# Shaping a nanobody against the KH domain of ribosomal protein uS3

The target is the type-2 KH domain of small ribosomal subunit protein uS3 from Akkermansia muciniphila: MRKYIKEQLMSAAVSSIVIERAWNSVRITVHTARPGLVIGRKGEEIEKIRQYLQGLCGASTQVNIDIVEIR

Our starting binder is a nanobody of 124 residues: EVQLVESGGGVVQPGGSLRLSCAASGFIISNAVMYWYRQAAGIERELIASILGGGNTNYADSVKGRFTISRDNSENTMYLQMNSLRAEDTGLYYCVKLNFDQPGPRRWQVHLHWGQGTLVTVSS

Co-folded model of the target and the binder:
């Protein structure tokens, strides 16, 4: 999971990825210097990542993504 | 306030056609990433069609060539045209929108907003 996100976002200056798993939900927090590159046009890039993670976690697990800009 | 209202579901025979509608409010549909999902009884929800902010569309292999996603920006409504329907297309069809929230100046949240669903039954 963490390796996939890093590989897809290598050019987006991702500093860290925090994954918090509960019994019915997963929250992924992406810390980046370049949030526009992580999100993509109208969210298209980050949605690709969310769908992949949803597939890994199963349809019943709530997958949430937060993006935090760092300096 | 984002709201999605599906309609157009019903009972059809195999080989038939239906057109589903999703009336949107609280956002401009031409700027949104939107989807159709379906769920048959006892099965996980399946993504079947998507339309991106730029207008590009994508389809699951199970419906490609039979279903067409579109939108009417003047009516702020998304459609799913379903042709050559089969018994395995029976299920609850959801209109879904990708939501972006910005709760702070340097923080974004990504989530899906789901409609209530419209039932499609294809009797064999």
């Amino acid at each position: 999971m963490r390796k996939y996100i890093k590989e897809q976002l290598m050019s987006a200056a991702v500093s860290s990825i925090v994954i918090e798993r509960a019994w019915n939900s997963v929250r992924i927090t992406v810390h980046t210097a370049r949030p526009g590159l992580v999100i993509g046009r109208k969210g298209e890039e980050i949605e690709k990542i969310r769908q992949y993670l949803q597939g890994l976690c199963g349809a019943s697990t709530q997958v949430n993504i937060d993006i935090v800009e760092i300096r | 306030e984002v709201q999605l209202v599906e309609s157009g579901g019903g009972v059809v025979q195999p080989g038939g056609s239906l057109r589903l509608s999703c009336a949107a409010s609280g956002f401009i549909i031409s700027n949104a990433v939107m989807y159709w999902y379906r769920q048959a009884a006892g099965i996980e929800r399946e993504l079947i069609a998507s339309i991106l902010g730029g207008g590009n569309t994508n389809y699951a292999d199970s419906v490609k060539g039979r279903f067409t996603i579109s939108r009417d920006n003047s009516e702020n409504t998304m459609y799913l045209q379903m042709n050559s329907l089969r018994a395995e297309d029976t299920g609850l069809y959801y209109c879904v929108k990708l939501n972006f929230d910005q709760p702070g100046p340097r923080r974004w949240q990504v989530h899906l907003h789901w409609g209530q669903g419209t039932l499609v039954t294809v009797s064999s």

Let's get to know the site, numbering each chain sequentially rather than by an antibody scheme. The target offers a strand edge beside a helical surface. The nanobody's CDR3 loop runs along that edge, where Arg106, Trp108 and Val110 form backbone hydrogen bonds with target Glu69, Ile67 and Ile65, respectively. On the helical side, binder Tyr35 and Leu98 meet target Glu47, CDR2 meets target Glu44, and binder Leu112 rests against target Arg50.

Every structure and every change in binding we discuss is computed, and none has been confirmed by measurement.

## Trial 1: G53E/L98F/L112R

G53E/L98F/L112R is likely a setback for predicted binding. Beforehand, the backbone of binder Gly53 hydrogen-bonds to target Glu44, Leu98 lies against target Gly43 and Glu47, and Leu112 against target Arg50. The variant cannot be placed reliably on the target, so we have no new contacts to read. Charge repulsion at positions 53 and 112 is a reasonable guess. We keep the starting design.

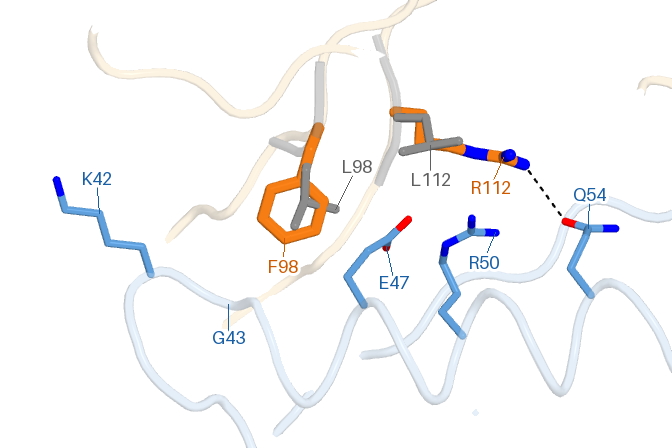
L98F and L112R near target Gly43, Glu47 and Arg50, with old side chains in gray, new ones in orange and target residues in blue. Each close-up shows one of several predicted models, with close polar atoms joined by dashes; the description keeps to bonds found in a majority of the models.

## Trial 2: V110I

The V110I variant is predicted to bind about as strongly as the start. Isoleucine adds one carbon to this CDR3 side chain, but it touches the same target Ile46 and keeps the same backbone bond to target Ile65. Valine stays for now.

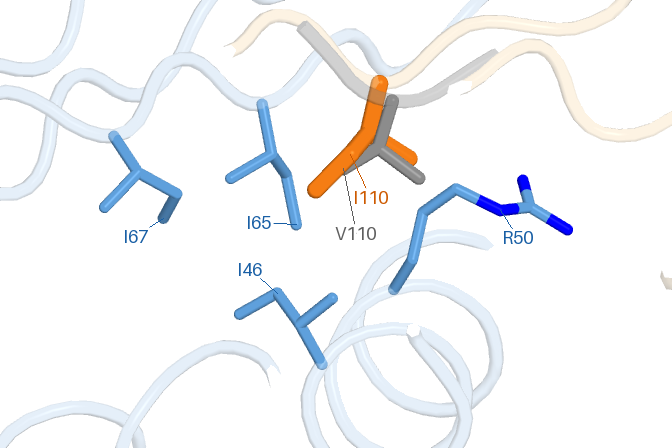
V110I beside target Ile46, Arg50, Ile65 and Ile67.

## Trial 3: R106K

R106K seems to leave predicted affinity intact. Like arginine, lysine lies against target Glu69 and pairs with its backbone. The close approach to the positive target Arg71 disappears without evident benefit, suggesting that it costs little. We don't adopt the swap.

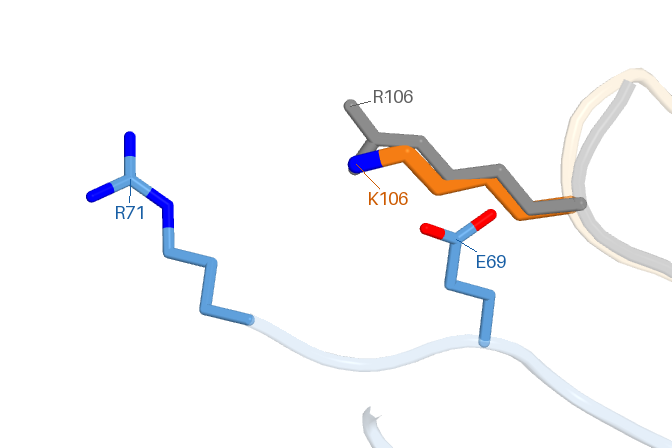
R106K beside target Glu69 and Arg71.

## Trial 4: G53S/Q109R/V110I

Once G53S/Q109R/V110I is made, the binder is expected to grip the target more tightly than the start does. In CDR2, Ser53 keeps the backbone bond to target Glu44, adds a side-chain hydrogen bond to it, and touches target Lys42. In CDR3, Gln109 only grazes the strand, whereas Arg109 forms a salt bridge with target Asp66, albeit near the like-charged target Arg27. Ile110 now reaches target Glu47 and Arg50 as well as Ile46, and binder Val33 gains contact with target Glu44.

Since V110I alone changes little, the new polar contacts are plausible contributors, though we can't separate them here. All three swaps go forward.

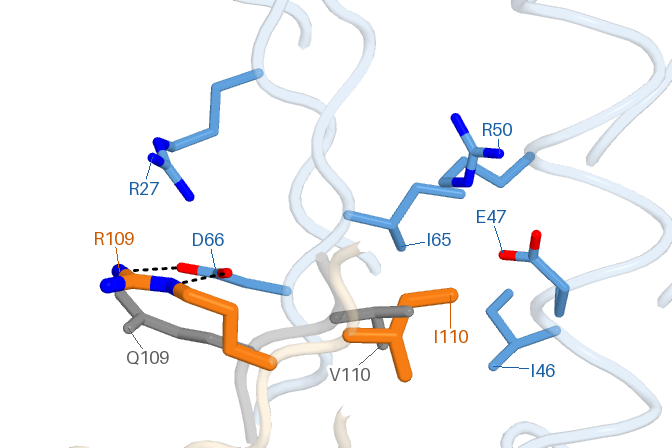
V110I and Q109R among target Arg27, Ile46, Glu47, Arg50 and Asp66.

## Trial 5: F100I

F100I is likely an improvement in modelled binding. In the best design so far, Phe100 of CDR3 leans on target Ile39. The smaller isoleucine only brushes target Ile39, Lys42 and Gly43, and binder Arg109 loses its packing against target Asp66 while keeping the salt bridge. So the contacts don't explain the gain. Perhaps the loop sits more comfortably without the ring. We carry Ile100 forward.

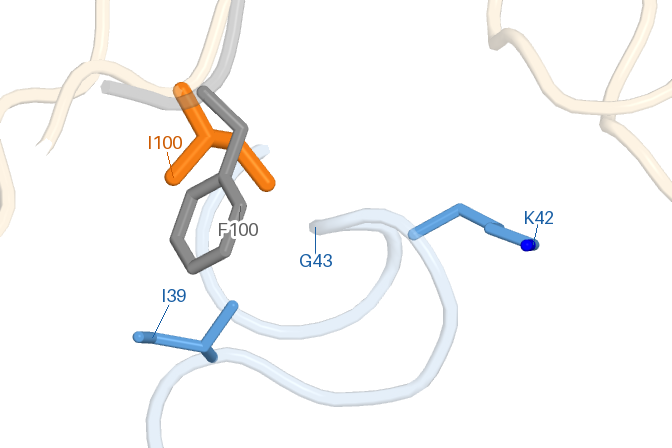
F100I near target Ile39, Lys42 and Gly43.

## Trial 6: R107Y

The R107Y variant probably binds as strongly as the best design so far, by prediction. Binder Arg107 makes a salt bridge with target Asp66 and touches target Val68. Tyrosine instead lies against that aspartate and hydrogen-bonds to it. This looks like an even trade, and we keep arginine.

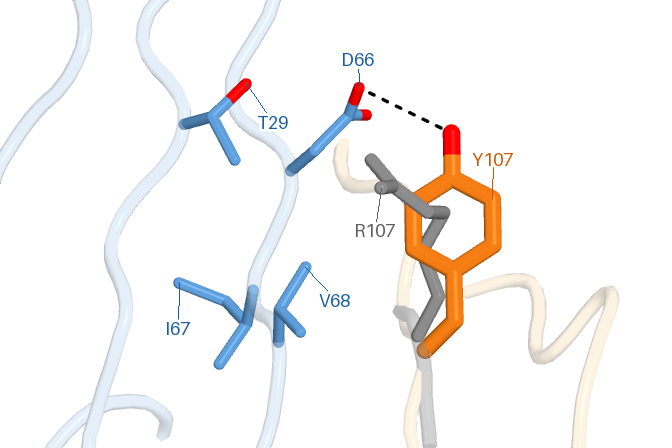
R107Y beside target Asp66, Ile67 and Val68.

## Trial 7: H111Y

H111Y seems to leave computed affinity where it is. His111 in CDR3 has no lasting contact with the target, and tyrosine only just reaches target Asn64. Presumably neither ring is engaged enough to matter. Histidine stays.

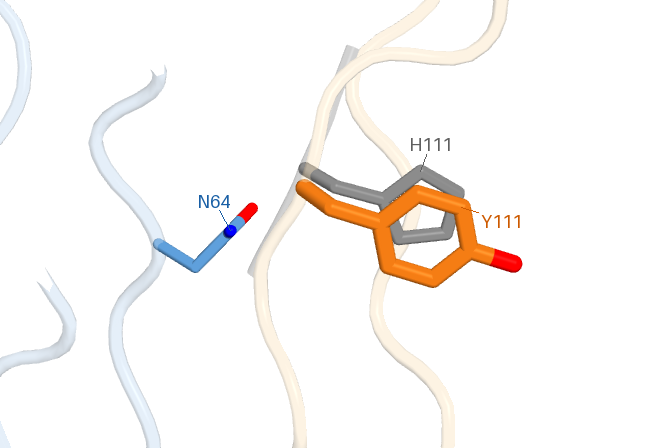
H111Y near target Asn64.

## Trial 8: L98E/R107L/I110V

With L98E/R107L/I110V, the binder is predicted to hold the target more loosely than the best design so far does. Glu98 gains a salt bridge with target Arg50 but gives up leucine's packing against target Gly43 and Glu47. Leu107 touches target Asp66 without being able to pair with its charge, while Val110 keeps isoleucine's contacts.

Notice the neighbors, too. Binder Tyr35 shifts from target Glu47 to Gln51, and the binder's framework Glu44 leaves target Ala59. An acid placed near target Glu47 may unsettle that patch, although no swap is isolated. We keep none of them.

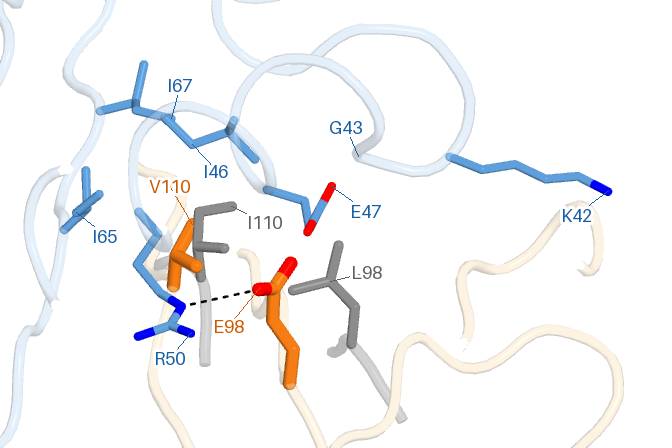
I110V and L98E among target Gly43, Ile46, Glu47, Arg50 and Ile65.

## Trial 9: I100Q/R109K/L112Y

I100Q/R109K/L112Y is likely a step back in predicted binding. Gln100 gains a hydrogen bond to the backbone of target Gly43. Tyr112 keeps leucine's contact with target Arg50 and hydrogen-bonds to target Glu47, Arg50 and Gln51. Lys109, however, loses the salt bridge to target Asp66.

Why might extra hydrogen bonds fail to help? Polar groups must shed water to make them, and these may not repay that cost. We set all three swaps aside.

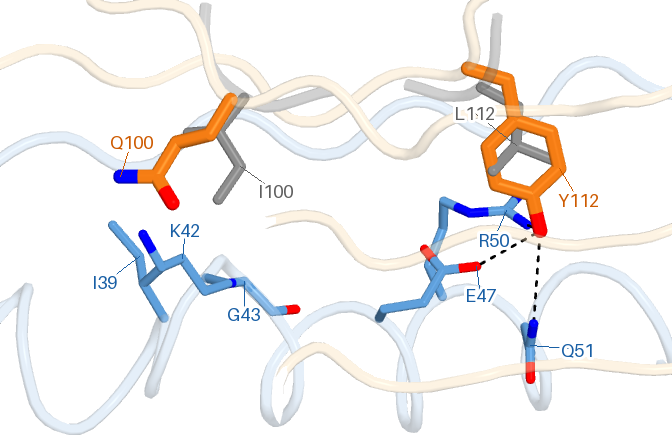
L112Y and I100Q near target Gly43, Glu47, Arg50 and Gln51.

## Trial 10: R106Y

The R106Y variant is expected to bind about as strongly as the best design so far. Tyrosine preserves the packing and backbone bond with target Glu69 and removes the positive charge near target Arg71. Arginine, lysine and tyrosine all fare alike, which suggests that the backbone does the work here. Arg106 remains.

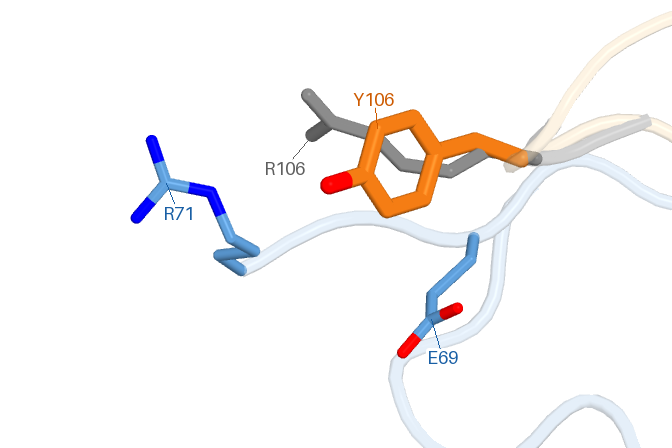
R106Y beside target Glu69 and Arg71.

## Trial 11: I29V/G54E/R107Y

I29V/G54E/R107Y seems to leave modelled affinity unchanged. Position 29 in CDR1 makes no stable target contact either way. In CDR2, Gly54 hardly meets the target, while Glu54 forms a salt bridge with target Arg41 but sits near the negative target Glu44, to which binder Ser53 loses its backbone bond. Tyr107 again trades the salt bridge with target Asp66 for a hydrogen bond. Gains and losses may cancel, and nothing goes forward.

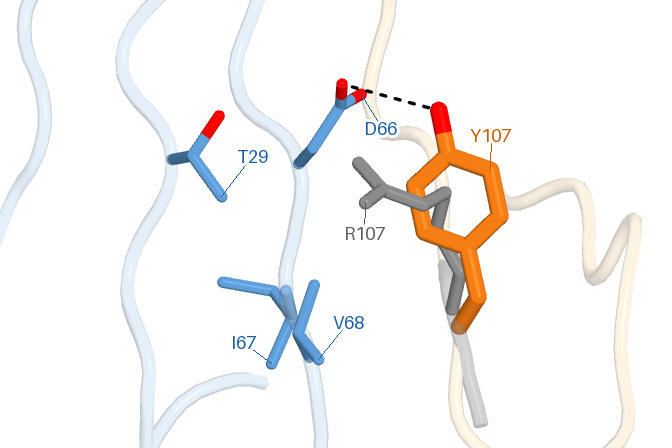
R107Y with target Thr29, Asp66, Ile67 and Val68.

## Trial 12: G54A/I110Y/L112N

Once G54A/I110Y/L112N is made, the predicted grip is far looser than that of the best design so far. Ala54 adds a backbone hydrogen bond to target Glu44. Tyr110 stays paired with target Ile65 but leaves target Ile46, hydrogen-bonding to target Glu47 and Arg50 instead. Asn112 loses leucine's hold on that arginine, and binder Leu98 comes off target Glu47.

A fair inference is that the new polar contacts cannot replace the lost nonpolar packing. We drop these swaps.

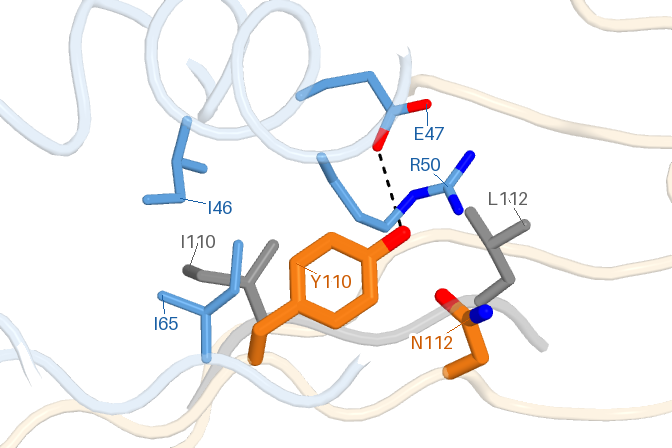
I110Y and L112N beside target Ile46, Glu47, Arg50 and Ile65.

## Trial 13: N31D/V33I/L52Y

N31D/V33I/L52Y is likely an improvement in computed binding. In CDR1, Asn31 simply touches target Lys42, whereas the similarly sized Asp31 forms a salt bridge with it. Ile33 extends valine's contact with target Glu44 to Glu47, and Tyr52 in CDR2 lies against target Glu44 as leucine does.

Binder Ser53 loses its backbone bond to target Glu44, and Leu98 its contact with target Gly43. Better charge matching and fuller packing may outweigh those losses, but the credit belongs to the group. All three swaps go forward.

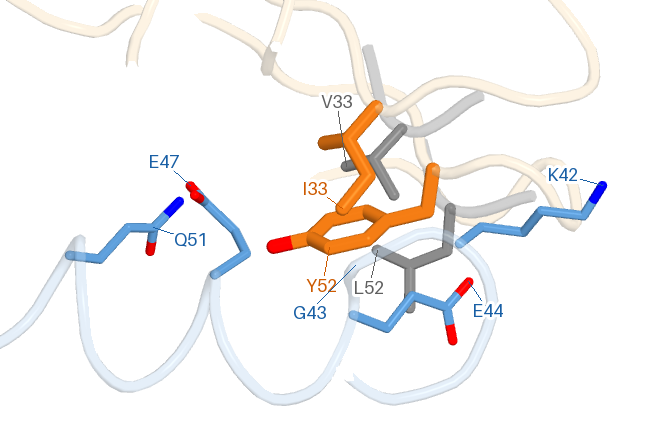
V33I and L52Y near target Lys42, Glu44 and Glu47.

## Trial 14: R109Y/I110M/L112E

The R109Y/I110M/L112E variant is predicted to bind far less strongly than the best design so far. Tyr109 exchanges the salt bridge with target Asp66 for packing against target Arg27, Asn64 and Asp66, plus a hydrogen bond to that asparagine. Met110 loses target Ile67 and reaches target Glu47 and Arg50. Glu112 adds a salt bridge with target Arg50, while binder Arg107 ends up near the like-charged target Arg27.

The contacts alone don't account for so large a drop. Flexible methionine may brace the strand less well than branched isoleucine, and glutamate is costly to pull from water. We keep none of these swaps.

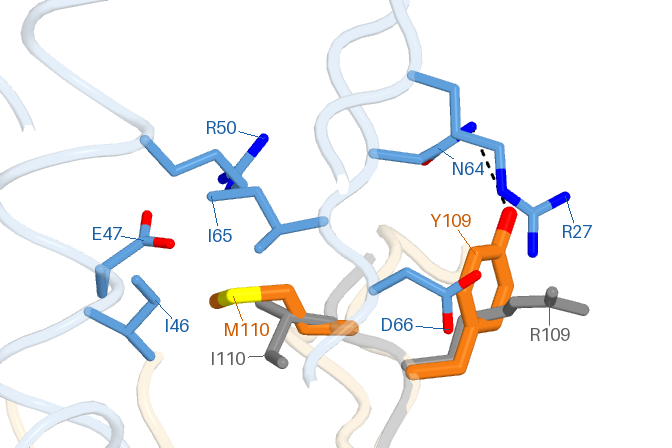
I110M and R109Y among target Arg27, Ile46, Arg50, Asn64 and Asp66.

## Trial 15: R109Q

R109Q seems to leave predicted affinity intact. Returning to glutamine removes both the salt bridge with target Asp66 and the nearness of like charges at target Arg27, effects that may offset each other. Binder Arg107 also slips off target Val68. Think back to trial 4: Ser53 now looks the likeliest contributor there, although it is never tested alone. We retain Arg109.

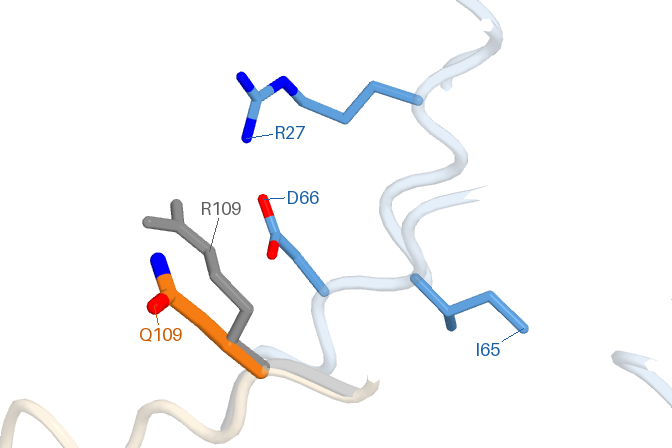
R109Q near target Arg27, Ile65 and Asp66.

## Trial 16: D31Q/R109H/I110M

After D31Q/R109H/I110M, the binder is expected to grip more loosely than the best design so far. Neutral Gln31 loses the salt bridge with target Lys42. His109 touches target Asn64 and holds target Asp66 by a hydrogen bond in place of a salt bridge. Met110 again gives up target Ile67, and binder Leu98 loses target Glu47. Because position 109 tolerates glutamine, suspicion falls more on the other two swaps. None is kept.

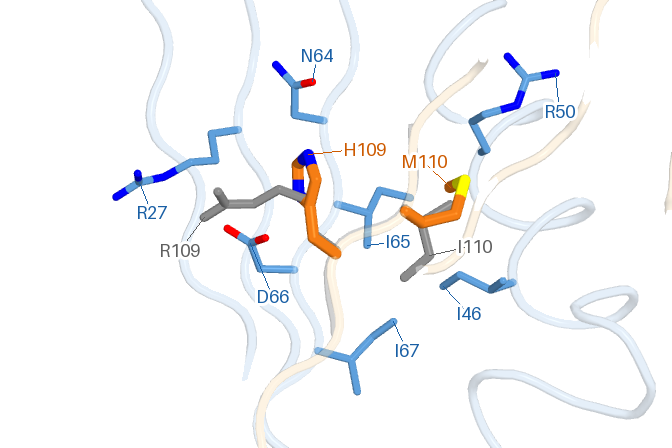
I110M and R109H among target Ile46, Asn64, Asp66 and Ile67.

## What this target wants

The best design overall comes from trial 13. It carries N31D/V33I/L52Y/G53S/F100I/Q109R/V110I, and it is predicted to bind far better than the start, with a confidently modelled interface.

Here is its sequence: EVQLVESGGGVVQPGGSLRLSCAASGFIISDAIMYWYRQAAGIERELIASIYSGGNTNYADSVKGRFTISRDNSENTMYLQMNSLRAEDTGLYYCVKLNIDQPGPRRWRIHLHWGQGTLVTVSS

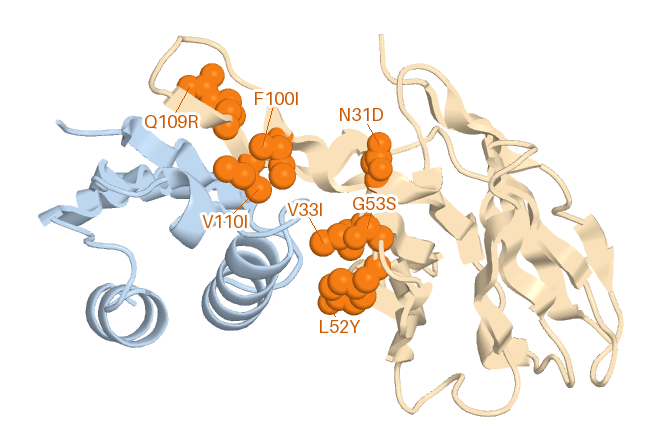
The whole final complex, with the target in pale blue, the binder in pale orange and side chains that differ from the start as orange spheres.

So what should we take away? The predictions favor a CDR3 that pairs with the target's strand through the backbones of positions 106, 108 and 110. Trp108, never varied, covers target Pro35, Ile39 and Ile67. Position 110 suits isoleucine or valine against target Ile46, while 106, 107, 109 and 111 tolerate the single swaps tried.

On the helical side, the predictions favor leucines at binder positions 98 and 112, against target Glu47 and Arg50, and isoleucine over phenylalanine at 100. Around target Lys42, Glu44 and Glu47, they favor a combination: an acid at 31, isoleucine at 33, tyrosines at 35 and 52, and a small hydrogen-bonding serine at 53.

What they disfavor, always in combined swaps, is replacing either leucine or putting tyrosine or methionine at 110. Several such designs gain hydrogen bonds or salt bridges and still fall behind, so the predictions favor adding polar contacts where the branched, nonpolar side chains of CDR3 can stay in place.